# Substitutions in a minibinder against UPF0311 protein HNR25_004484

The target is UPF0311 protein HNR25_004484 from Actinomycetes.

Target sequence: MPLTLEYAFTVTVELGEPREVGTTYAGFRRVIPIAGGTVDGPALTGEVLPGGADWNLVRPDGAVHVWARYEIRSADGAVITVVNEGLADPAGPPGGGAARACPTHPVFEVPEGGPTWLNTAFFAGRLSLPTEPGDPVAVDVHRILAQ

Starting binder: KKYKVKIKVDGEEYEVELSENQYYHFERGPKIRGAFLGVKKDSEEAKLLKLLKKYQEQELKKR

Co-folded model of the target and the binder:
């Protein structure tokens, strides 16, 4: 029996100027500031707060590891902390072509009084890379249902 | 620091210098869009990345 996905919301993340660490023993490291953005969808609306970052890594095998930590504010005012981890396949998408997205697993920590269902649901994300230089990143967040 | 590469796009040859970030995303597979993150729109870097995107798309069609 396959897992099922239920679309919840999209996080659009505006990025600032990368801080380039460069080549380390782990690969090519950048720290990419998160400057803001929006949350929009049937299960959650709000905004992305500035101050977080993506600790981005191009590994020696060509995989790209995404690890972002930041906060969002729901429309009802709750401040929610997010860790989103993803991995882009070095071979690119099945069937060929340029990589436009990668899978992620976002995890939320929601305060009492906020949308606490996020604390106990399990999620998959689809992170879409910018179409043009300077465009935001989008993460389409889906609840995973194991039936 | 800087990497010189020669590319051909729409029949025209270009000799370009890539930063380490651009080179890593250019050479390590179909991921040039990873170099787009946090780039200032309408900059010289953005113009270069659009050219590299077009090159990579044309090269991937040959597969």
């Amino acid at each position: 029996m396959p897992l099922t996905l239920e679309y919840a919301f999209t996080v659009t993340v505006e990025l600032g100027e990368p801080r380039e660490v460069g080549t380390t023993y782990a690969g090519f490291r950048r720290v990419i500031p998160i400057a803001g953005g929006t949350v929009d969808g049937p299960a959650l609306t709000g905004e992305v707060l500035p101050g977080g970052a993506d600790w981005n890594l191009v590994r020696p095998d060509g995989a790209v590891h995404v690890w972002a930590r930041y906060e969002i504010r729901s429309a009802d005012g709750a401040v929610i902390t997010v860790v989103n981890e993803g991995l882009a396949d070095p071979a690119g998408p099945p069937g060929g072509g340029a990589a436009r997205a990668c899978p992620t697993h976002p995890v939320f920590e929601v305060p009492e009084g906020g949308p606490t269902w996020l604390n106990t649901a399990f999620f998959a994300g689809r992170l879409s890379l910018p179409t043009e230089p300077g465009d935001p990143v989008a993460v389409d967040v889906h609840r995973i249902l194991a039936q | 620091k800087k990497y010189k590469v020669k590319i051909k796009v729409d029949g025209e040859e270009y000799e370009v210098e890539l930063s380490e970030n651009q080179y890593y995303h250019f050479e390590r597979g179909p991921k040039i869009r990873g170099a787009f993150l946090g780039v200032k729109k309408d900059s010289e870097e953005a113009k270069l990345l659009k050219l590299l995107k077009k090159y990579q798309e044309q090269e991937l069609k040959k597969r």

All structures and changes in binding described here are computed predictions, not measurements.

## Helix 1 and the following loop

The first candidate is H25F/K31N. Binder H25 hydrogen-bonds to target R30 and rests on V58, while K31 lies against target V64 and bonds to the backbone of G62 and P90. The pair is predicted to stabilize the complex and becomes the baseline. F25 packs on target R30 and V58, and N31 switches to the target's A99 backbone and L129. A nonpolar ring may suit valine and the arginine stem better than histidine does, though either substitution could be responsible.

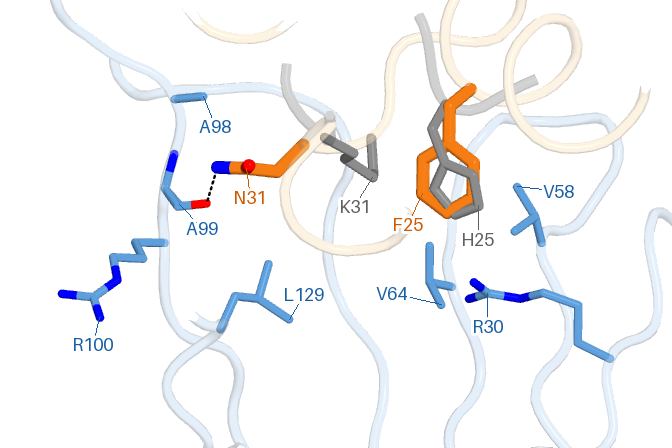
H25F and K31N near target R30, V58, A99 and L129, with old side chains gray, new ones orange and target residues blue. In every panel, a dashed line is a polar contact in that particular model; the discussion ignores those that don't recur across predictions.

P30Y/L60A changes a loop proline touching target G62 and V64, and a helix 3 leucine lying on target G97 and A98. It is predicted to be strongly deleterious. Y30 reaches target V58, G62 and P90, A60 has no lasting contact, and the binder shifts. Crowding in the loop and lost leucine packing are both plausible causes.

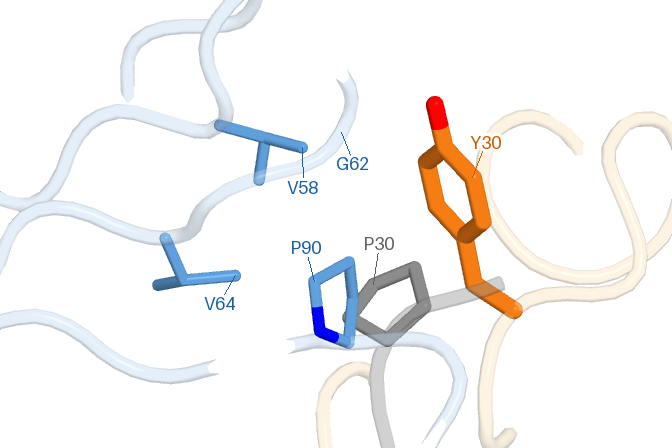
P30Y near target V58, G62, V64 and P90.

E20A/P30L replaces the same proline along with binder E20, which hydrogen-bonds to target T23 and packs on F28. The prediction is a large destabilization. A20 cannot make the hydrogen bond, and L30 touches only target G62. The binder again moves and its R28 releases the target P60 backbone, suggesting that bulk at position 30 displaces helix 1.

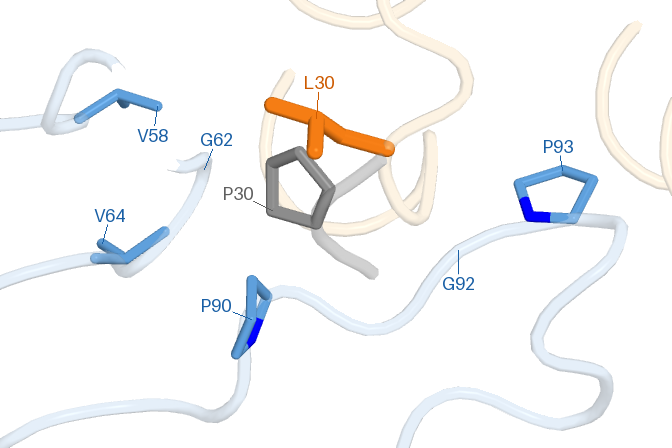
P30L near target V58, G62 and V64.

## Around target P133

In A46F/L60G, the outgoing alanine touches target P133 and the leucine covers target G97 and A98. This candidate is predicted to destabilize the complex severely. F46 finds no partner beyond P133, and G60 loses the leucine's contacts. Glycine also tends to weaken helices, which may add to the cost.

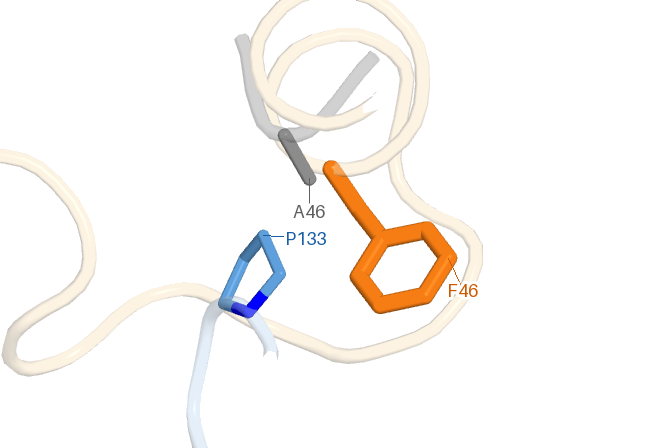
A46F beside target P133.

Next comes F36W/L49A. Binder F36 lies along target P130 through P133 and makes a backbone hydrogen bond with G134, whereas L49 only grazes P133. The modelled effect is strongly deleterious. W36 keeps the packing but loses the bond, and A49 touches target P133. The larger ring may push the backbones apart, or trimming the leucine may loosen the binder's fold.

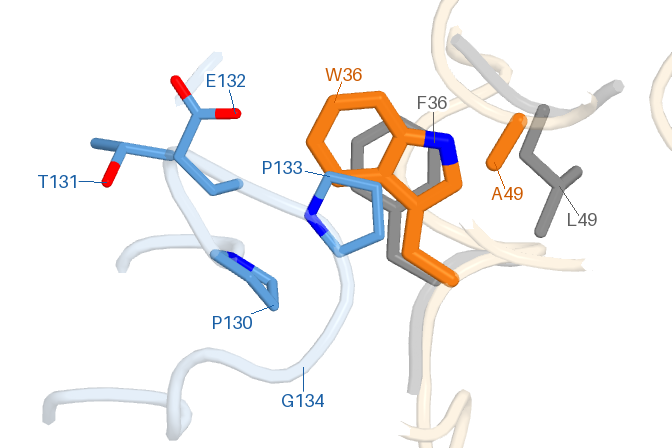
F36W and L49A along target P130 to G134.

## The target's strands and glycine-rich loop

F25L/P30D alters the ring on target R30 and V58 and the proline on target G62 and V64. It is predicted to be deleterious. L25 makes no persistent contact, and D30 just brushes target V58. Leucine probably lacks the ring's reach, and a carboxylate is poorly matched to these valines.

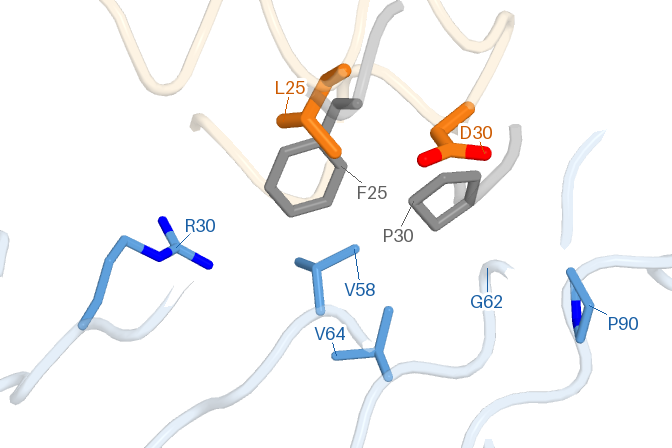
F25L and P30D near target R30, V58, G62 and V64.

For G34N/K50R, binder G34 starts with a backbone hydrogen bond to target R30, and K50 with a salt bridge to target E132 and packing on P133. The substitutions are predicted to destabilize the complex. All those contacts survive, and N34 adds target L129, so they do not explain the result. Elsewhere, binder Y24 leaves target G27 and binder P30 leaves target V64, perhaps reflecting small adjustments around the added side chain.

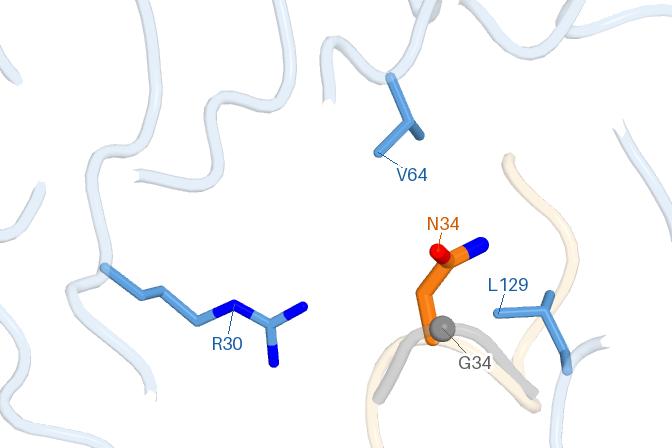
G34N near target R30, V64 and L129.

E20D/L60I makes conservative changes to the glutamate on target T23 and F28 and the leucine on target G97 and A98. The computed outcome is deleterious. I60 keeps both partners, while D20 stays on F28 without bonding to T23. Aspartate may be too short, and β-branched isoleucine may sit less comfortably in the helix.

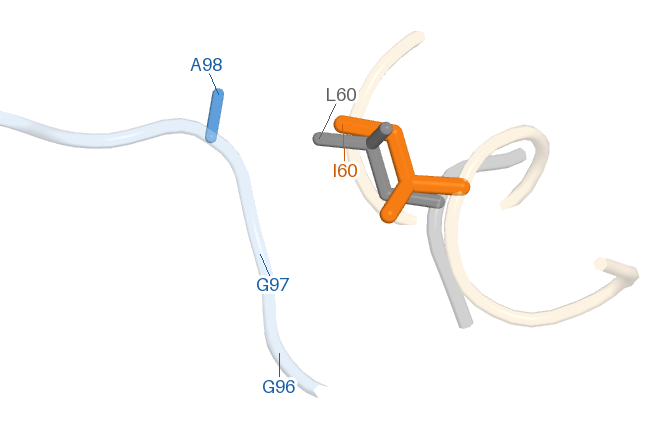
L60I beside target G96, G97 and A98.

## The target's P130–D135 loop and its neighbors

F36L/K50E replaces the ring spanning target P130 through P133 and the lysine paired with target E132. A large loss of stability is predicted. L36 gives up target T131 and the G134 backbone bond, E50 loses the salt bridge, and binder K41 parts from target D135. A smaller packing surface and an acid near E132 probably both count against it.

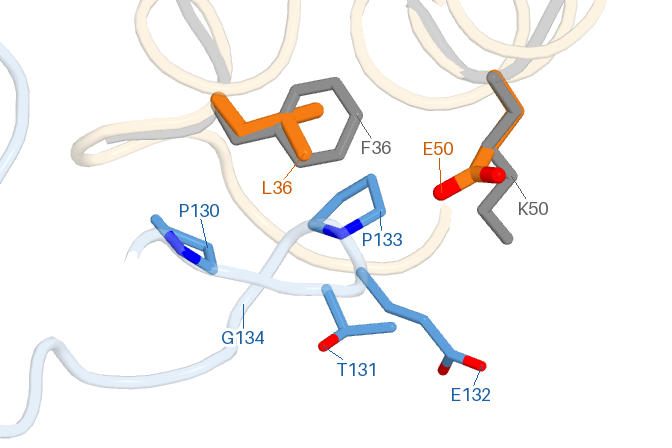
F36L and K50E along target P130 to G134.

In P30A/V39M, the proline starts against target G62 and V64, and the valine against target P133. The candidate is predicted to be beneficial and is the new baseline. A30 touches only target G62, binder F25 now reaches target V64, and M39 trades P133 packing for a backbone hydrogen bond with target G134. A smaller residue at 30 may let the ring settle in, although the substitutions are not tested separately.

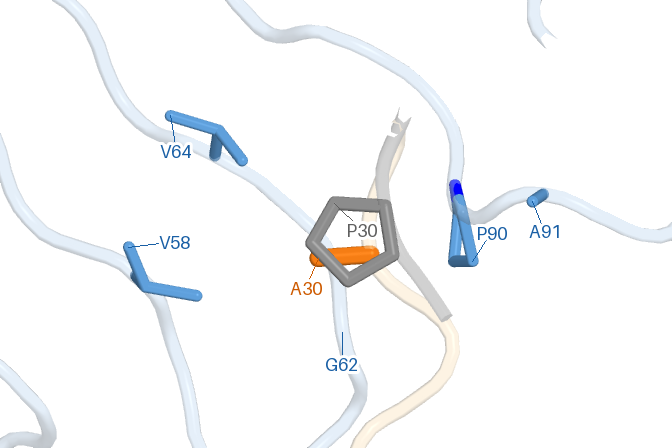
P30A near target V58, G62 and V64.

M39V/K50I restores the valine in place of the methionine bonded to target G134, and replaces a lysine that has no stable contact in this baseline. It is predicted to stabilize the complex, and both substitutions are carried forward. V39 keeps the G134 bond and regains target P133, which I50 also packs against. Nonpolar cover for this proline seems more useful than an inconsistent salt bridge, and the backbone bond evidently does not need methionine.

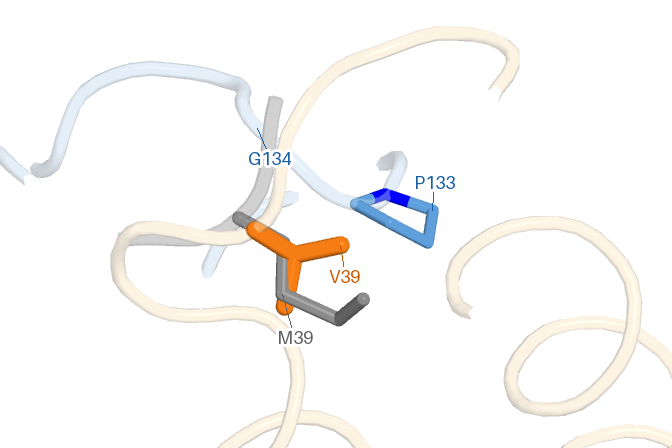
M39V beside target P133 and G134.

## Contacts around target F28 and R30

E20M/G34D changes the glutamate on target T23 and F28 and the glycine whose backbone bonds to target R30. It is predicted to be highly deleterious. M20 keeps only F28, and D34 adds a salt bridge to R30, but the binder shifts, losing its contacts with target G27, P60 and V64. As with asparagine, there may be too little room for a side chain at 34.

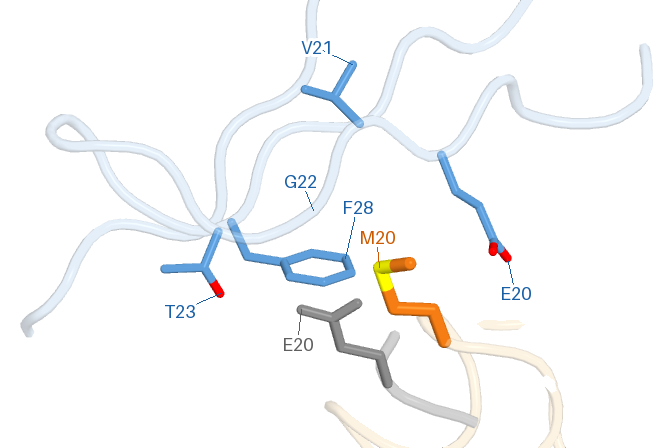
E20M near target E20, T23 and F28.

With A30Y/A35G, the outgoing alanines touch target G62 and, faintly, target R30, respectively. Modelling indicates a large destabilization. Y30 adds target V58 and G35 remains marginal, while binder Y24, F25 and R28 lose target G27, V64 and the P60 backbone bond, respectively. This again suggests that bulk at 30 unseats helix 1, though glycine could also weaken helix 2.

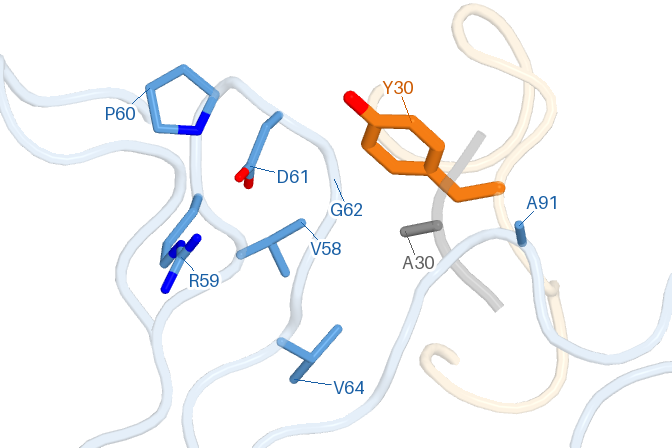
A30Y near target V58, P60, G62 and V64.

E20D/L37I shortens the glutamate bonded to target T23 and reshapes the leucine nestled among target L15, I32 and P130. The pair is predicted to destabilize the complex greatly. D20 again misses T23. I37 keeps the leucine's partners, but neighboring binder R33 and F36 lose hydrogen bonds to the backbone of target T131 and G134. Branching close to the main chain may disturb this stretch.

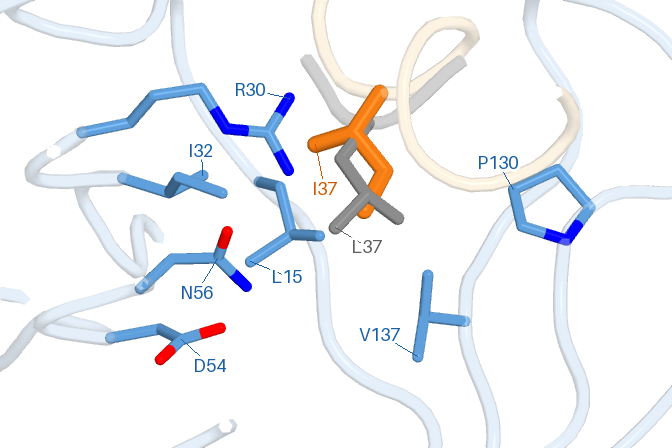
L37I among target L15, I32 and P130.

## Near target A91 and R100

N21A/N31D replaces an asparagine on target F28 and another that packs on target A98 and bonds to the A99 backbone. The predicted effect is strongly deleterious. A21 retains F28, while D31 moves to target R100 and L129, and binder G29 loses its backbone bond with target A91. Aspartate lacks asparagine's side-chain hydrogen-bond donor, which may explain the rearrangement.

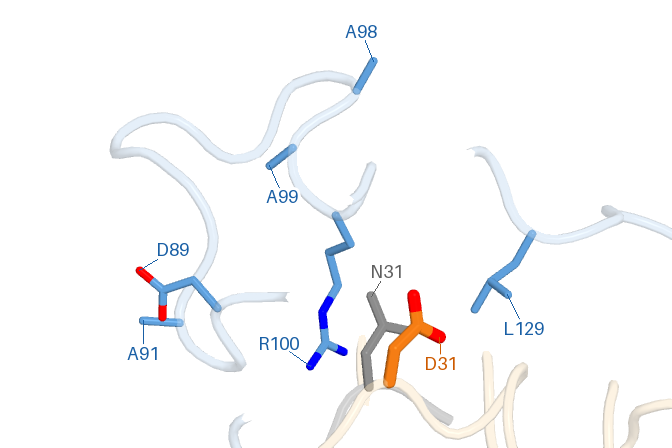
N31D near target A91, A98, A99, R100 and L129.

In G29K/R33E, the glycine starts backbone-bonded to target A91. The arginine packs on target L129 and R100, despite the latter's like charge, and bonds to the backbone of target P130 and T131. The candidate is predicted to destabilize the complex sharply. K29 holds no lasting contact, and E33 forms a salt bridge with R100 but loses the bonds to the backbone. Charge pairing apparently cannot offset these losses, and the loop may need glycine's flexibility.

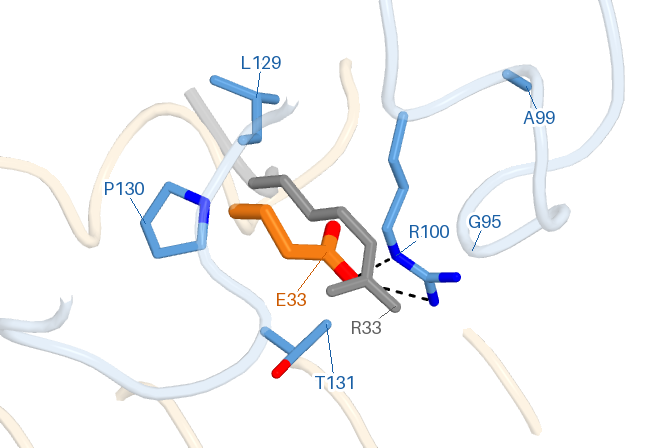
R33E near target R100, L129, P130 and T131.

## What the predictions favor

The best design carries H25F/P30A/K31N/K50I and is predicted to bind far better than the starting binder, with a confidently modelled interface.

Final binder: KKYKVKIKVDGEEYEVELSENQYYFFERGANIRGAFLGVKKDSEEAKLLILLKKYQEQELKKR

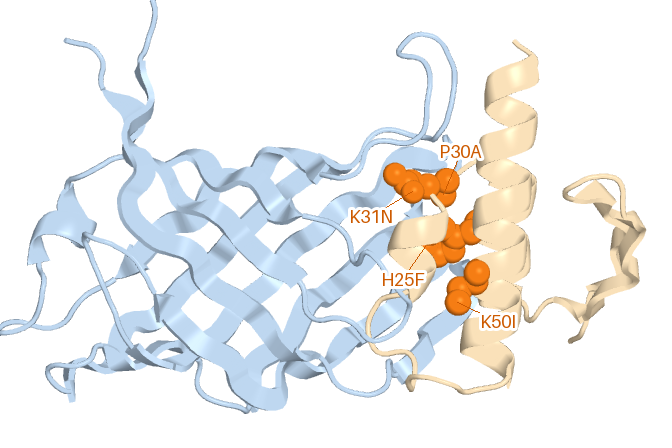
The final complex, with the target pale blue, the binder pale orange and side chains that differ from the start as orange spheres.

Because substitutions come in pairs, preferences at single positions are inferences. Against the target's strands, the predictions favor aromatic binder residues Y24 and F25 over target F28, R30, V58 and V64, with a small alanine at binder position 30. Binder E20 has the reach for target T23, although one improved candidate lacks that bond.

Along the target's P130–D135 loop, they favor phenylalanine at binder position 36, nonpolar V39, A46 and I50 around target P133, and K41 opposite target D135. Leucine suits binder position 37, against target L15 and I32, and position 60, over target G97 and A98. Hydrogen bonds to the target backbone come from binder R28, G29, N31, R33, F36 and V39.

The predictions argue against bulk or charge at binder position 30, side chains at 29 and 34, resizing F36 and trimming L60. They also disfavor acids at 31, 33 or 34, where a nearby target arginine does not make up for the hydrogen bonds and packing lost.